The binder covered a patch near the N-terminus of an RCC1 domain-containing protein from Actinomycetes. Short strands rich in alanine and leucine formed its middle, while the surrounding loops presented arginines, glycines and a tryptophan.

Target sequence: MLASSSVLAAGRRHSVARRWGGTVLAAGNTAAAECRVEGWEDVVAVAAGNVHTATNTGRSHTVGLRSDGTVLATGWNGDGQCDVAGWRGITAVAAGWRRTLGLLASGRVLGPV

Starting minibinder, 91 residues: MKKKLPARIIKAVADEENGKATIDVDLGNGKIASKTLTKKEYEKFFKKFMKAAKKEAKEGDPDANWIPLNVKDKDGKEHDVKVNPFSKKDD

The predicted pose of the binder on its target:
Amino acid sequence: MLASSSVLAAGRRHSVARRWGGTVLAAGNTAAAECRVEGWEDVVAVAAGNVHTATNTGRSHTVGLRSDGTVLATGWNGDGQCDVAGWRGITAVAAGWRRTLGLLASGRVLGPV
Amino acid sequence: MKKKLPARIIKAVADEENGKATIDVDLGNGKIASKTLTKKEYEKFFKKFMKAAKKEAKEGDPDANWIPLNVKDKDGKEHDVKVNPFSKKDD
């Protein structure tokens, strides 16, 4: 199943929404800086990394796909899930528990660095 | 007072060229329903969504932070649902 692009993401502890025009707002837990999305521009899709409430690890993150195929991320990075600055040619993004995935037009999936 | 069905947002896809955004929700059994909004309607929904997220983060009152939405399934049947800015299930 391929990840779908979305302009809204409802995470367990934070929420992310893309405004018309490509800016982003986030609200909720901030302990890992997962809501620091000020200055994000030209975003076409967003994703939110969920955490399991029983573990309450504070390992949330936020991902944004830009129209030029680059990716932005903020939040907990102890597993490298925000190390996306070198990604290019990305057509879709997904975020899960401690993971970020990016889809290339070829169908190849980029994952944790 | 009519009860609204809790539904989970699956995705929202914007079609900026045509000024529309479509929100897909899961009605609870994998049955999908959708609402297509104009740009103006999406901006109003966006504001409600983010206001609810800020309130949920601060207060933690789940019944105060649900957003009503009328959605239509593939059979054309309408459903009055409510959606939450935070996931209420562990993923």

Nothing was measured: all structures and effects on binding were predicted by a model.

At the start, the binder's first strand paired with target S6 and V7, its first helix lay across the target strands, and its C-terminal loop ran along target G11 to S15. Each candidate was made from the parent, meaning the best design up to that point. Target residues are labelled as such, and all others belong to the binder.

Introducing K20V+S87W was predicted to leave binding about the same. Position 20, in the second strand, only grazed target W20 as either lysine or valine. In the loop, W87 kept the backbone hydrogen bond to target G11 and added packing against target R12, without evident benefit. The parent stayed.

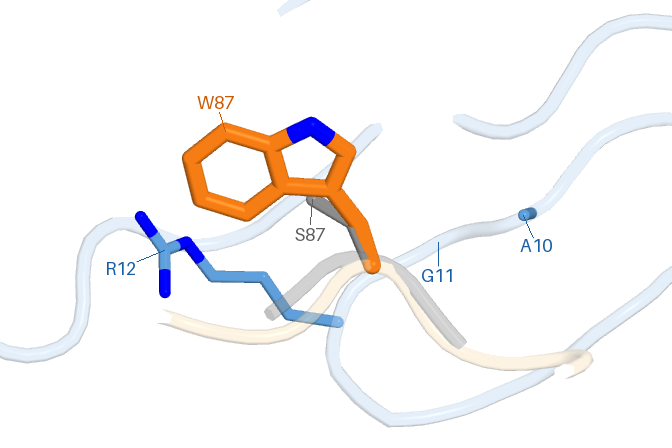
S87W near target A10, G11 and R12, with the old side chain gray, the new one orange and target residues blue. Only one of the repeated predictions is pictured each time, with dashes for its possible hydrogen bonds; the text goes by what most predictions agree on, which may be fewer bonds.

Next to the parent, the F86P candidate was predicted to bind worse. The phenylalanine had rested against target R13, H14, S15 and G28, whereas proline reached only target A10. Both neighbours in the loop also lost their hydrogen bonds, P85 to target S15 and S87 to target G11. New polar contacts from E43 and D91 apparently could not compensate.

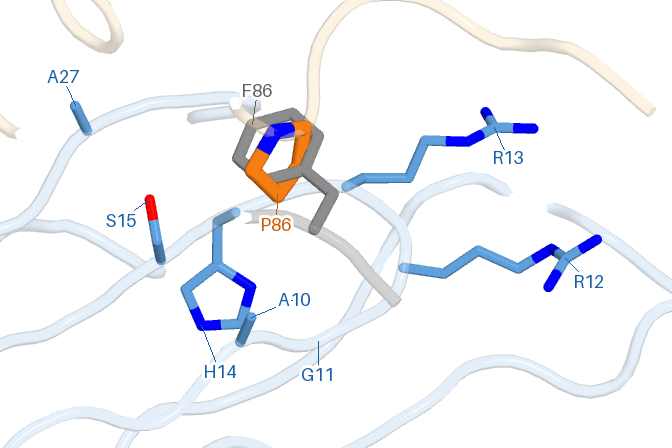
F86P beside target A10 to S15 and A27.

Against the target, the D15R+D90N form was modelled to perform on a par with the parent, which was retained. Strand position 15 still only brushed target W20. N90 gave up the aspartate's salt bridge to target R12 and its contacts with target H52. Either these mattered little, or gains elsewhere, including an E43 salt bridge to target R19, offset them.

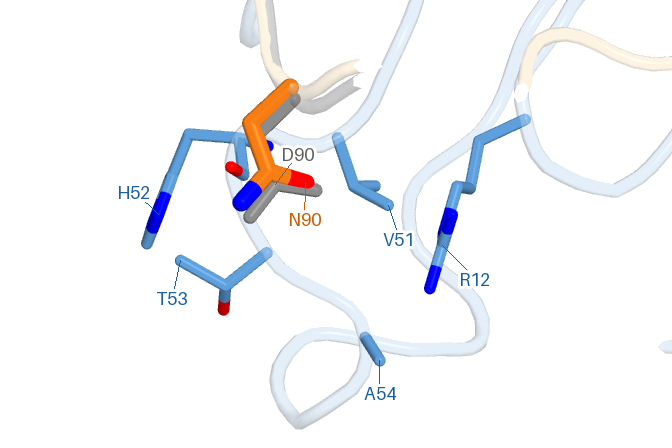
D90N with target R12, H52 and T53.

Introducing S87P+K88F lowered predicted binding. F88 packed against target R12 and formed a backbone hydrogen bond with it, where lysine had made no lasting contact. P87 touched target A10 but lost the bond to target G11. Proline has no backbone NH to donate, making it the likelier cause.

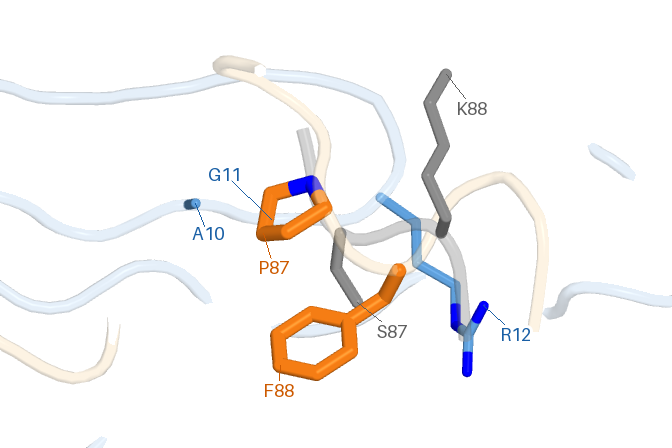
S87P+K88F alongside target A10, G11 and R12.

Compared with the parent, the P85F candidate was predicted to bind far worse. P85 had made a backbone hydrogen bond to target S15, and with phenylalanine the binder could not be placed reliably. A large ring may not have fitted where the loop came so close to the target.

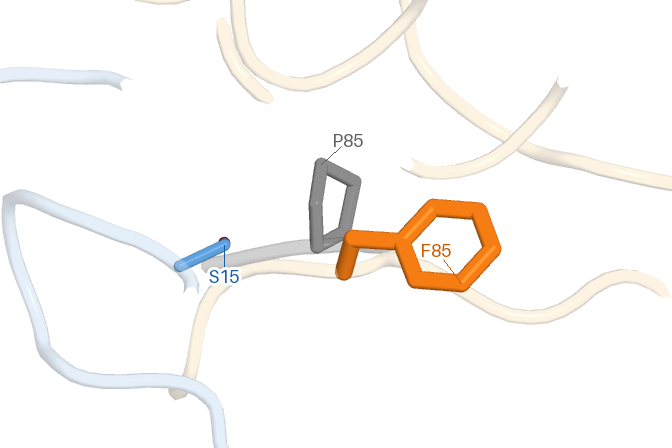
P85F and target S15.

The K39E+S87P form performed worse than the parent in the prediction. On the helix, E39 kept the packing against target W20 and added a hydrogen bond to it. P87 lay against target A10 and G11 but again lacked the backbone bond, and F49 again lost contact with target A17. The repetition pointed toward the proline.

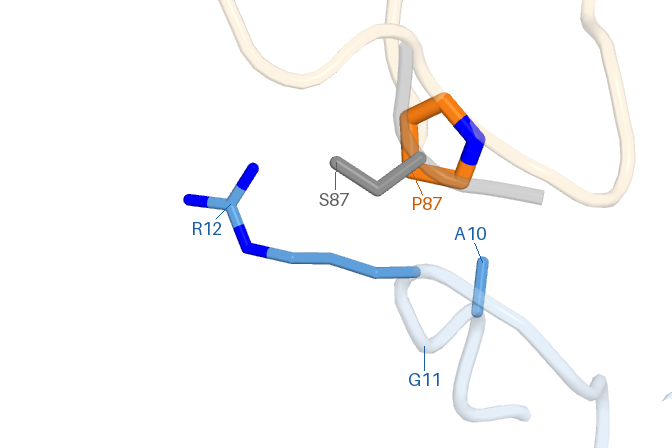
S87P next to target A10, G11 and R12.

Introducing F49G+D90Y sharply lowered predicted binding. In the parent, F49 reached from the helix to target L8, S15 and A17, and D90 paired with target R12. The candidate gave no dependable complex. Glycine removes the whole aromatic side chain and tends to weaken helices, so it was the stronger suspect, although the two changes were not separated.

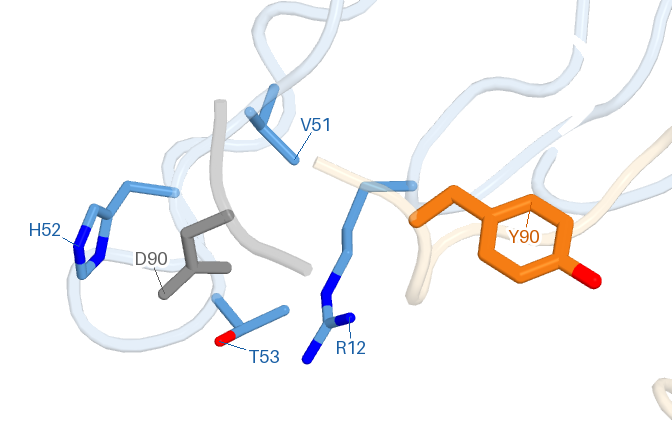
D90Y with target R12, H52 and T53, the candidate laid onto the earlier design's pose.

Next to the parent, the M50I candidate was expected to bind about equally well. Methionine on the helix had spanned target A17, L25, A26 and A27, while the shorter, branched isoleucine held only target A17 and L25. That hydrophobic contact seemed sufficient, but the starting design remained the parent.

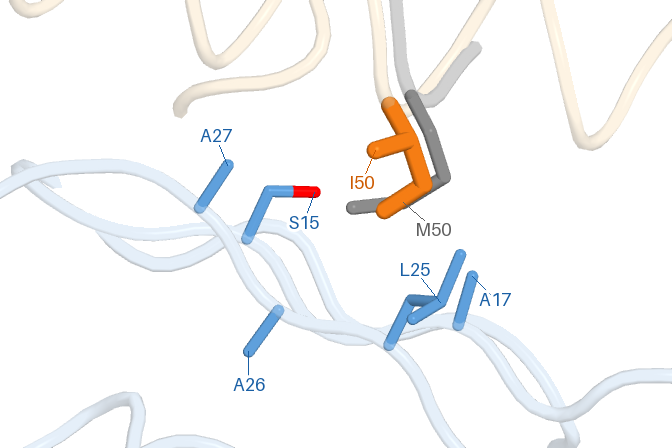
M50I facing target A17 and L25 to A27.

Against the target, the A12V+K54R form was predicted to perform better than the parent. V12 preserved the backbone bonds to target S6 and V7 and extended its packing from target L8 to target V7 as well. Nearby, I9 met target L8 and A14 met target V7, although M50 lost target A17 and P85 lost its bond to target S15. R54, like the lysine, only skimmed the target. Valine suits strands and adds hydrophobic surface, which plausibly explained the gain, but it was not tested alone. Both changes were carried forward.

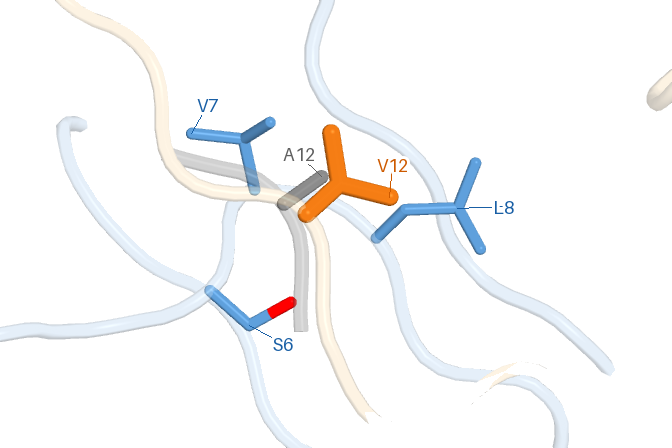
A12V against target S6, V7 and L8.

Introducing F86K reduced computed binding. The ring had covered target R13, H14, S15, A27 and G28, but lysine scarcely reached target R12, and S87 lost its bond to target G11. As with proline here, the missing aromatic packing was the likely cost. A positive charge beside two target arginines may have added to it.

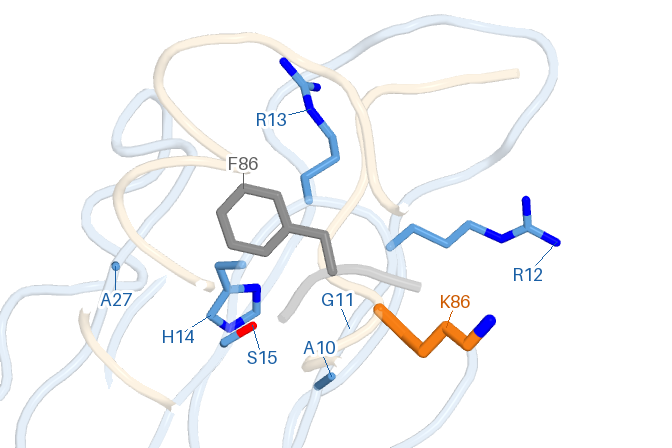
F86K near target R12 to S15 and A27.

Relative to the parent, the candidate with S87P alone was predicted to bind worse. Once more, the backbone bond to target G11 gave way to packing against target A10, and F49 lost target A17. Proline was therefore enough to cause a decline. Since tryptophan had been tolerated, this position seemed to depend more on its backbone than on side-chain size.

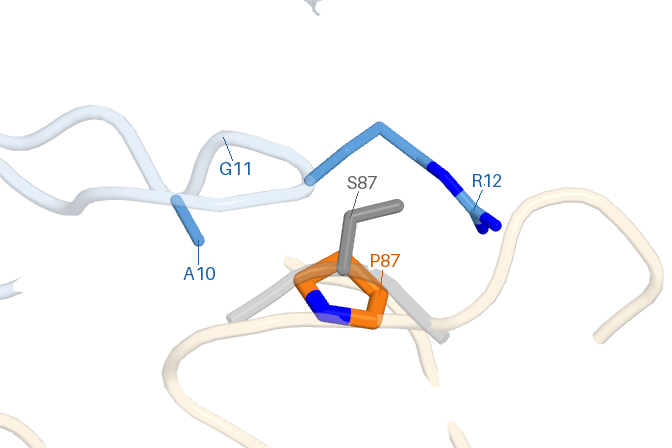
S87P with target A10, G11 and R12.

The F49D form was modelled to perform far worse than the parent. With the ring that had covered target L8, S15 and A17 gone, no trustworthy binding arrangement emerged. Burying a carboxylate on this largely nonpolar surface would be costly, and the result agreed with the earlier suspicion of glycine here.

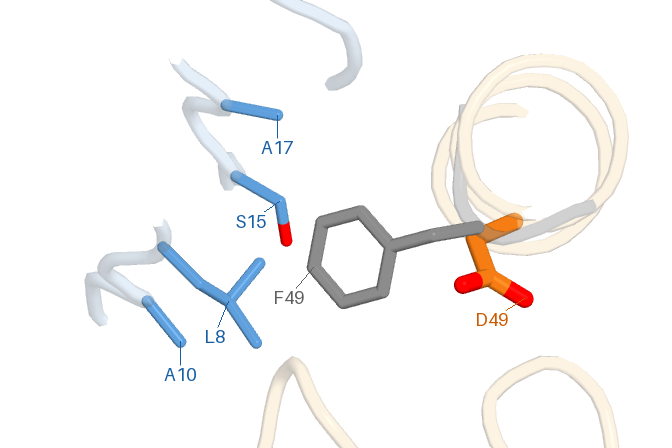
F49D over target L8, A10, S15 and A17.

Introducing K39I+F49W left predicted binding essentially intact, and the parent was kept. I39 lay against target W20 as lysine had, suggesting that the charge was dispensable. W49 packed against target L8 and A10 and hydrogen-bonded to target S15, though it no longer touched target A17. Another aromatic side chain could apparently stand in for phenylalanine.

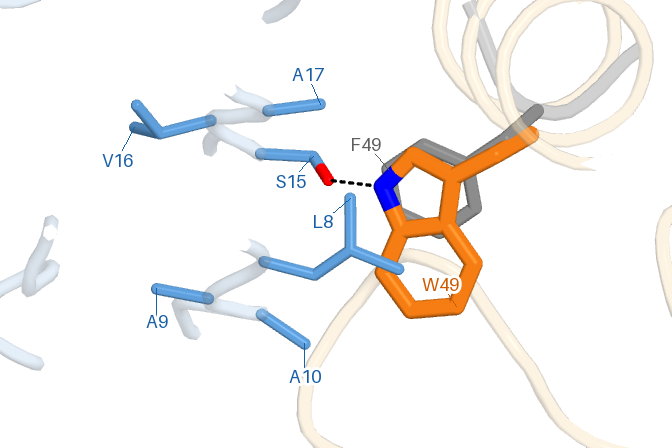
F49W with target L8 to A10 and S15 to A17.

Next to the parent, the Y42R+A57Y candidate was expected to bind far worse. Y42 had packed against target V7 and W20 and hydrogen-bonded to the backbone of target R18. Further along the helix, A57 had sat against target G28. The new complex was too uncertain to interpret, so loss of the ring at 42, crowding at 57 or both could have been responsible.

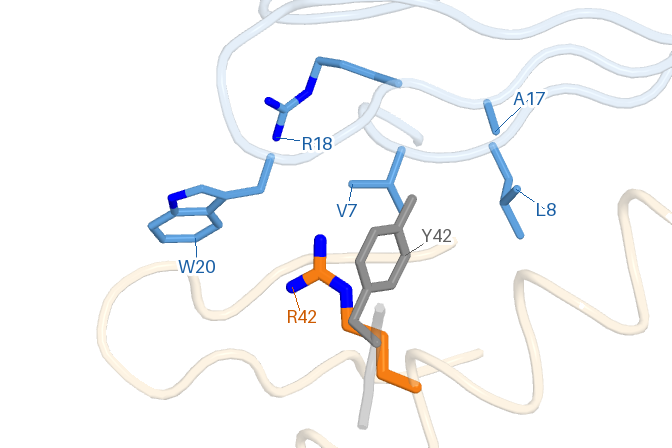
Y42R among target V7, L8, A17, R18 and W20.

Against the target, the V12Q+K20F form fell far below the parent in the prediction. V12 had paired with the target backbone and packed against target V7 and L8, whereas K20 had hardly met target W20. No reliable placement was found for the candidate. A longer, polar side chain at the closely packed position 12 seemed the likelier problem, but F20 could not be excluded.

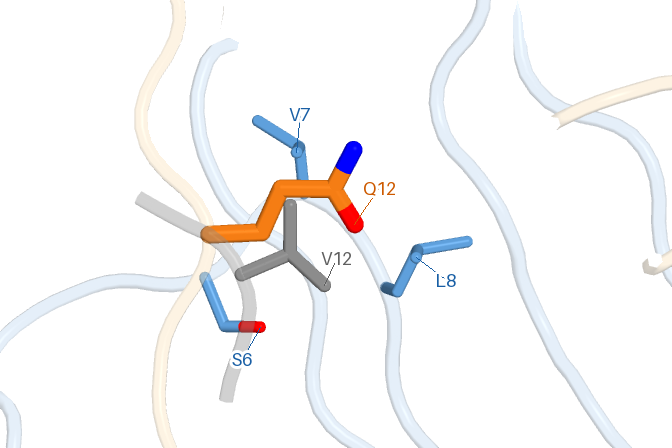
V12Q beside target S6, V7 and L8.

Introducing P85I greatly lowered predicted binding. In this parent, P85 made only glancing contact with target A10, G11 and S15. I85 regained the backbone bond to target S15, while F49 lost target A17. These contacts did not explain so large a drop, though together with P85F it suggested that bulk was poorly tolerated here.

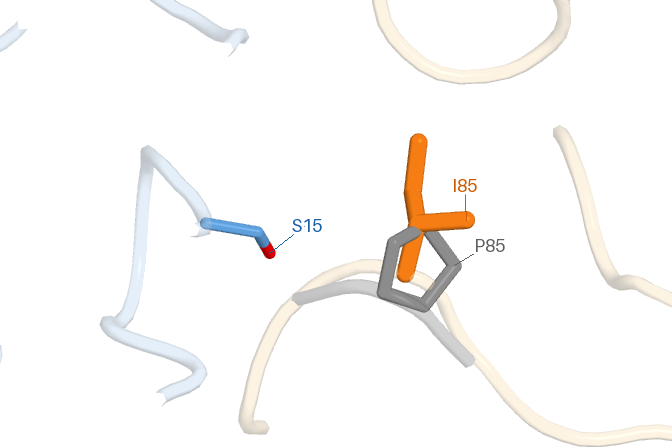
P85I and target S15.

Compared with the parent, the F46M+P85A candidate was predicted to bind better. On the helix, M46 kept the packing against target A17, R19 and L25 but not target R18. A85 restored the backbone bond to target S15, and Y42 and E43 gained bonds to the backbone of target V7 and W20, respectively. Because I85 had also bonded to target S15, that bond alone was an unlikely explanation. Alanine's small size or methionine's flexibility may have eased the fit, and both changes entered the parent.

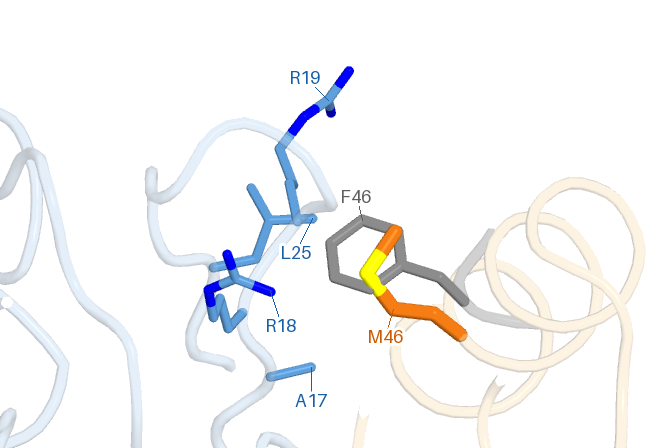
F46M against target A17, R18, R19 and L25.

The G19S+K39E form was computed to perform on a par with the parent and was not adopted. Strand position 19 remained at the fringe of target W20. E39 again added a hydrogen bond to that tryptophan while keeping the packing, perhaps gaining little because water competes for exposed polar groups.

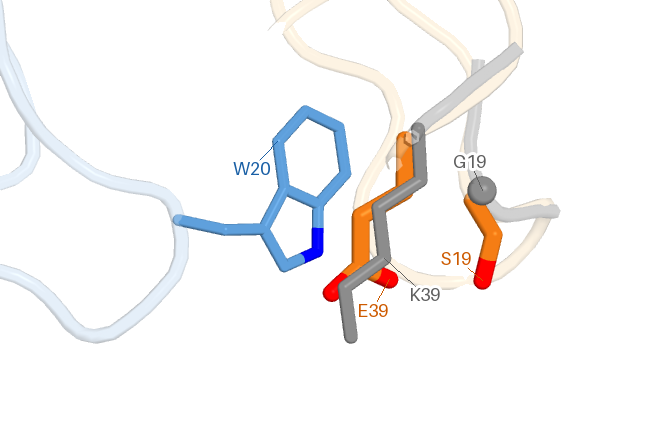
G19S+K39E around target W20.

Introducing D90L raised predicted binding, and the change was kept. D90 had formed a salt bridge with target R12, packed against target R12 and H52, and bonded to the backbone of target T53. Leucine made no persistent target contact. Elsewhere, F49 gained target A10, and M50 gained target A17 and A27 while losing target V16. The local contacts did not explain the improvement, though releasing the tail may have let the rest of the binder settle better.

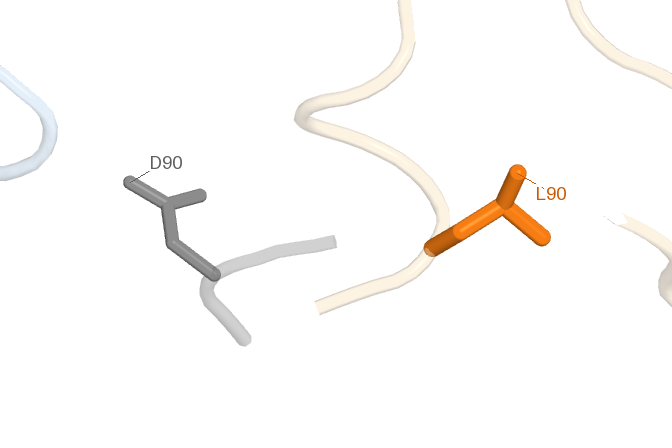
D90L with the old binder laid onto the new pose and no target residue close enough to draw.

The best design overall carried A12V+F46M+K54R+P85A+D90L and was predicted to bind far better than the start, with a confidently modelled interface.

Final sequence: MKKKLPARIIKVVADEENGKATIDVDLGNGKIASKTLTKKEYEKFMKKFMKAARKEAKEGDPDANWIPLNVKDKDGKEHDVKVNAFSKKLD

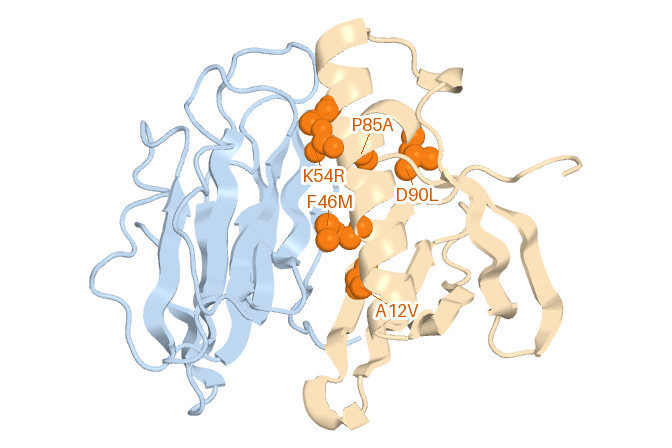
The whole final complex, with the target pale blue, the binder pale orange and side chains that differ from the start as orange spheres.

For this target, the predictions favored a hydrophobic helix face flanked by backbone hydrogen bonds. On the helix, they favored an aromatic residue at 49 over target L8 and S15, methionine at 46 (tested only alongside A85), and methionine or isoleucine at 50 against target A17 and L25. Y42 against target V7 and W20, and the small A57 against target G28, appeared worth preserving, although they were only replaced together. On the first strand, the preferred design had a compact hydrophobic valine at 12, pairing with target S6 and V7.

In the loop, the predictions favored a small residue at 85, phenylalanine at 86 against target R13, H14 and G28, and a residue at 87 able to keep the backbone bond to target G11. Position 90 did better with leucine than with a salt-bridging aspartate, and position 39 accepted positive, negative and nonpolar side chains. The changes to avoid, by these predictions, were bulk at 85, proline at 87, loss of the rings at 49 or 86, and probably a long polar side chain at 12.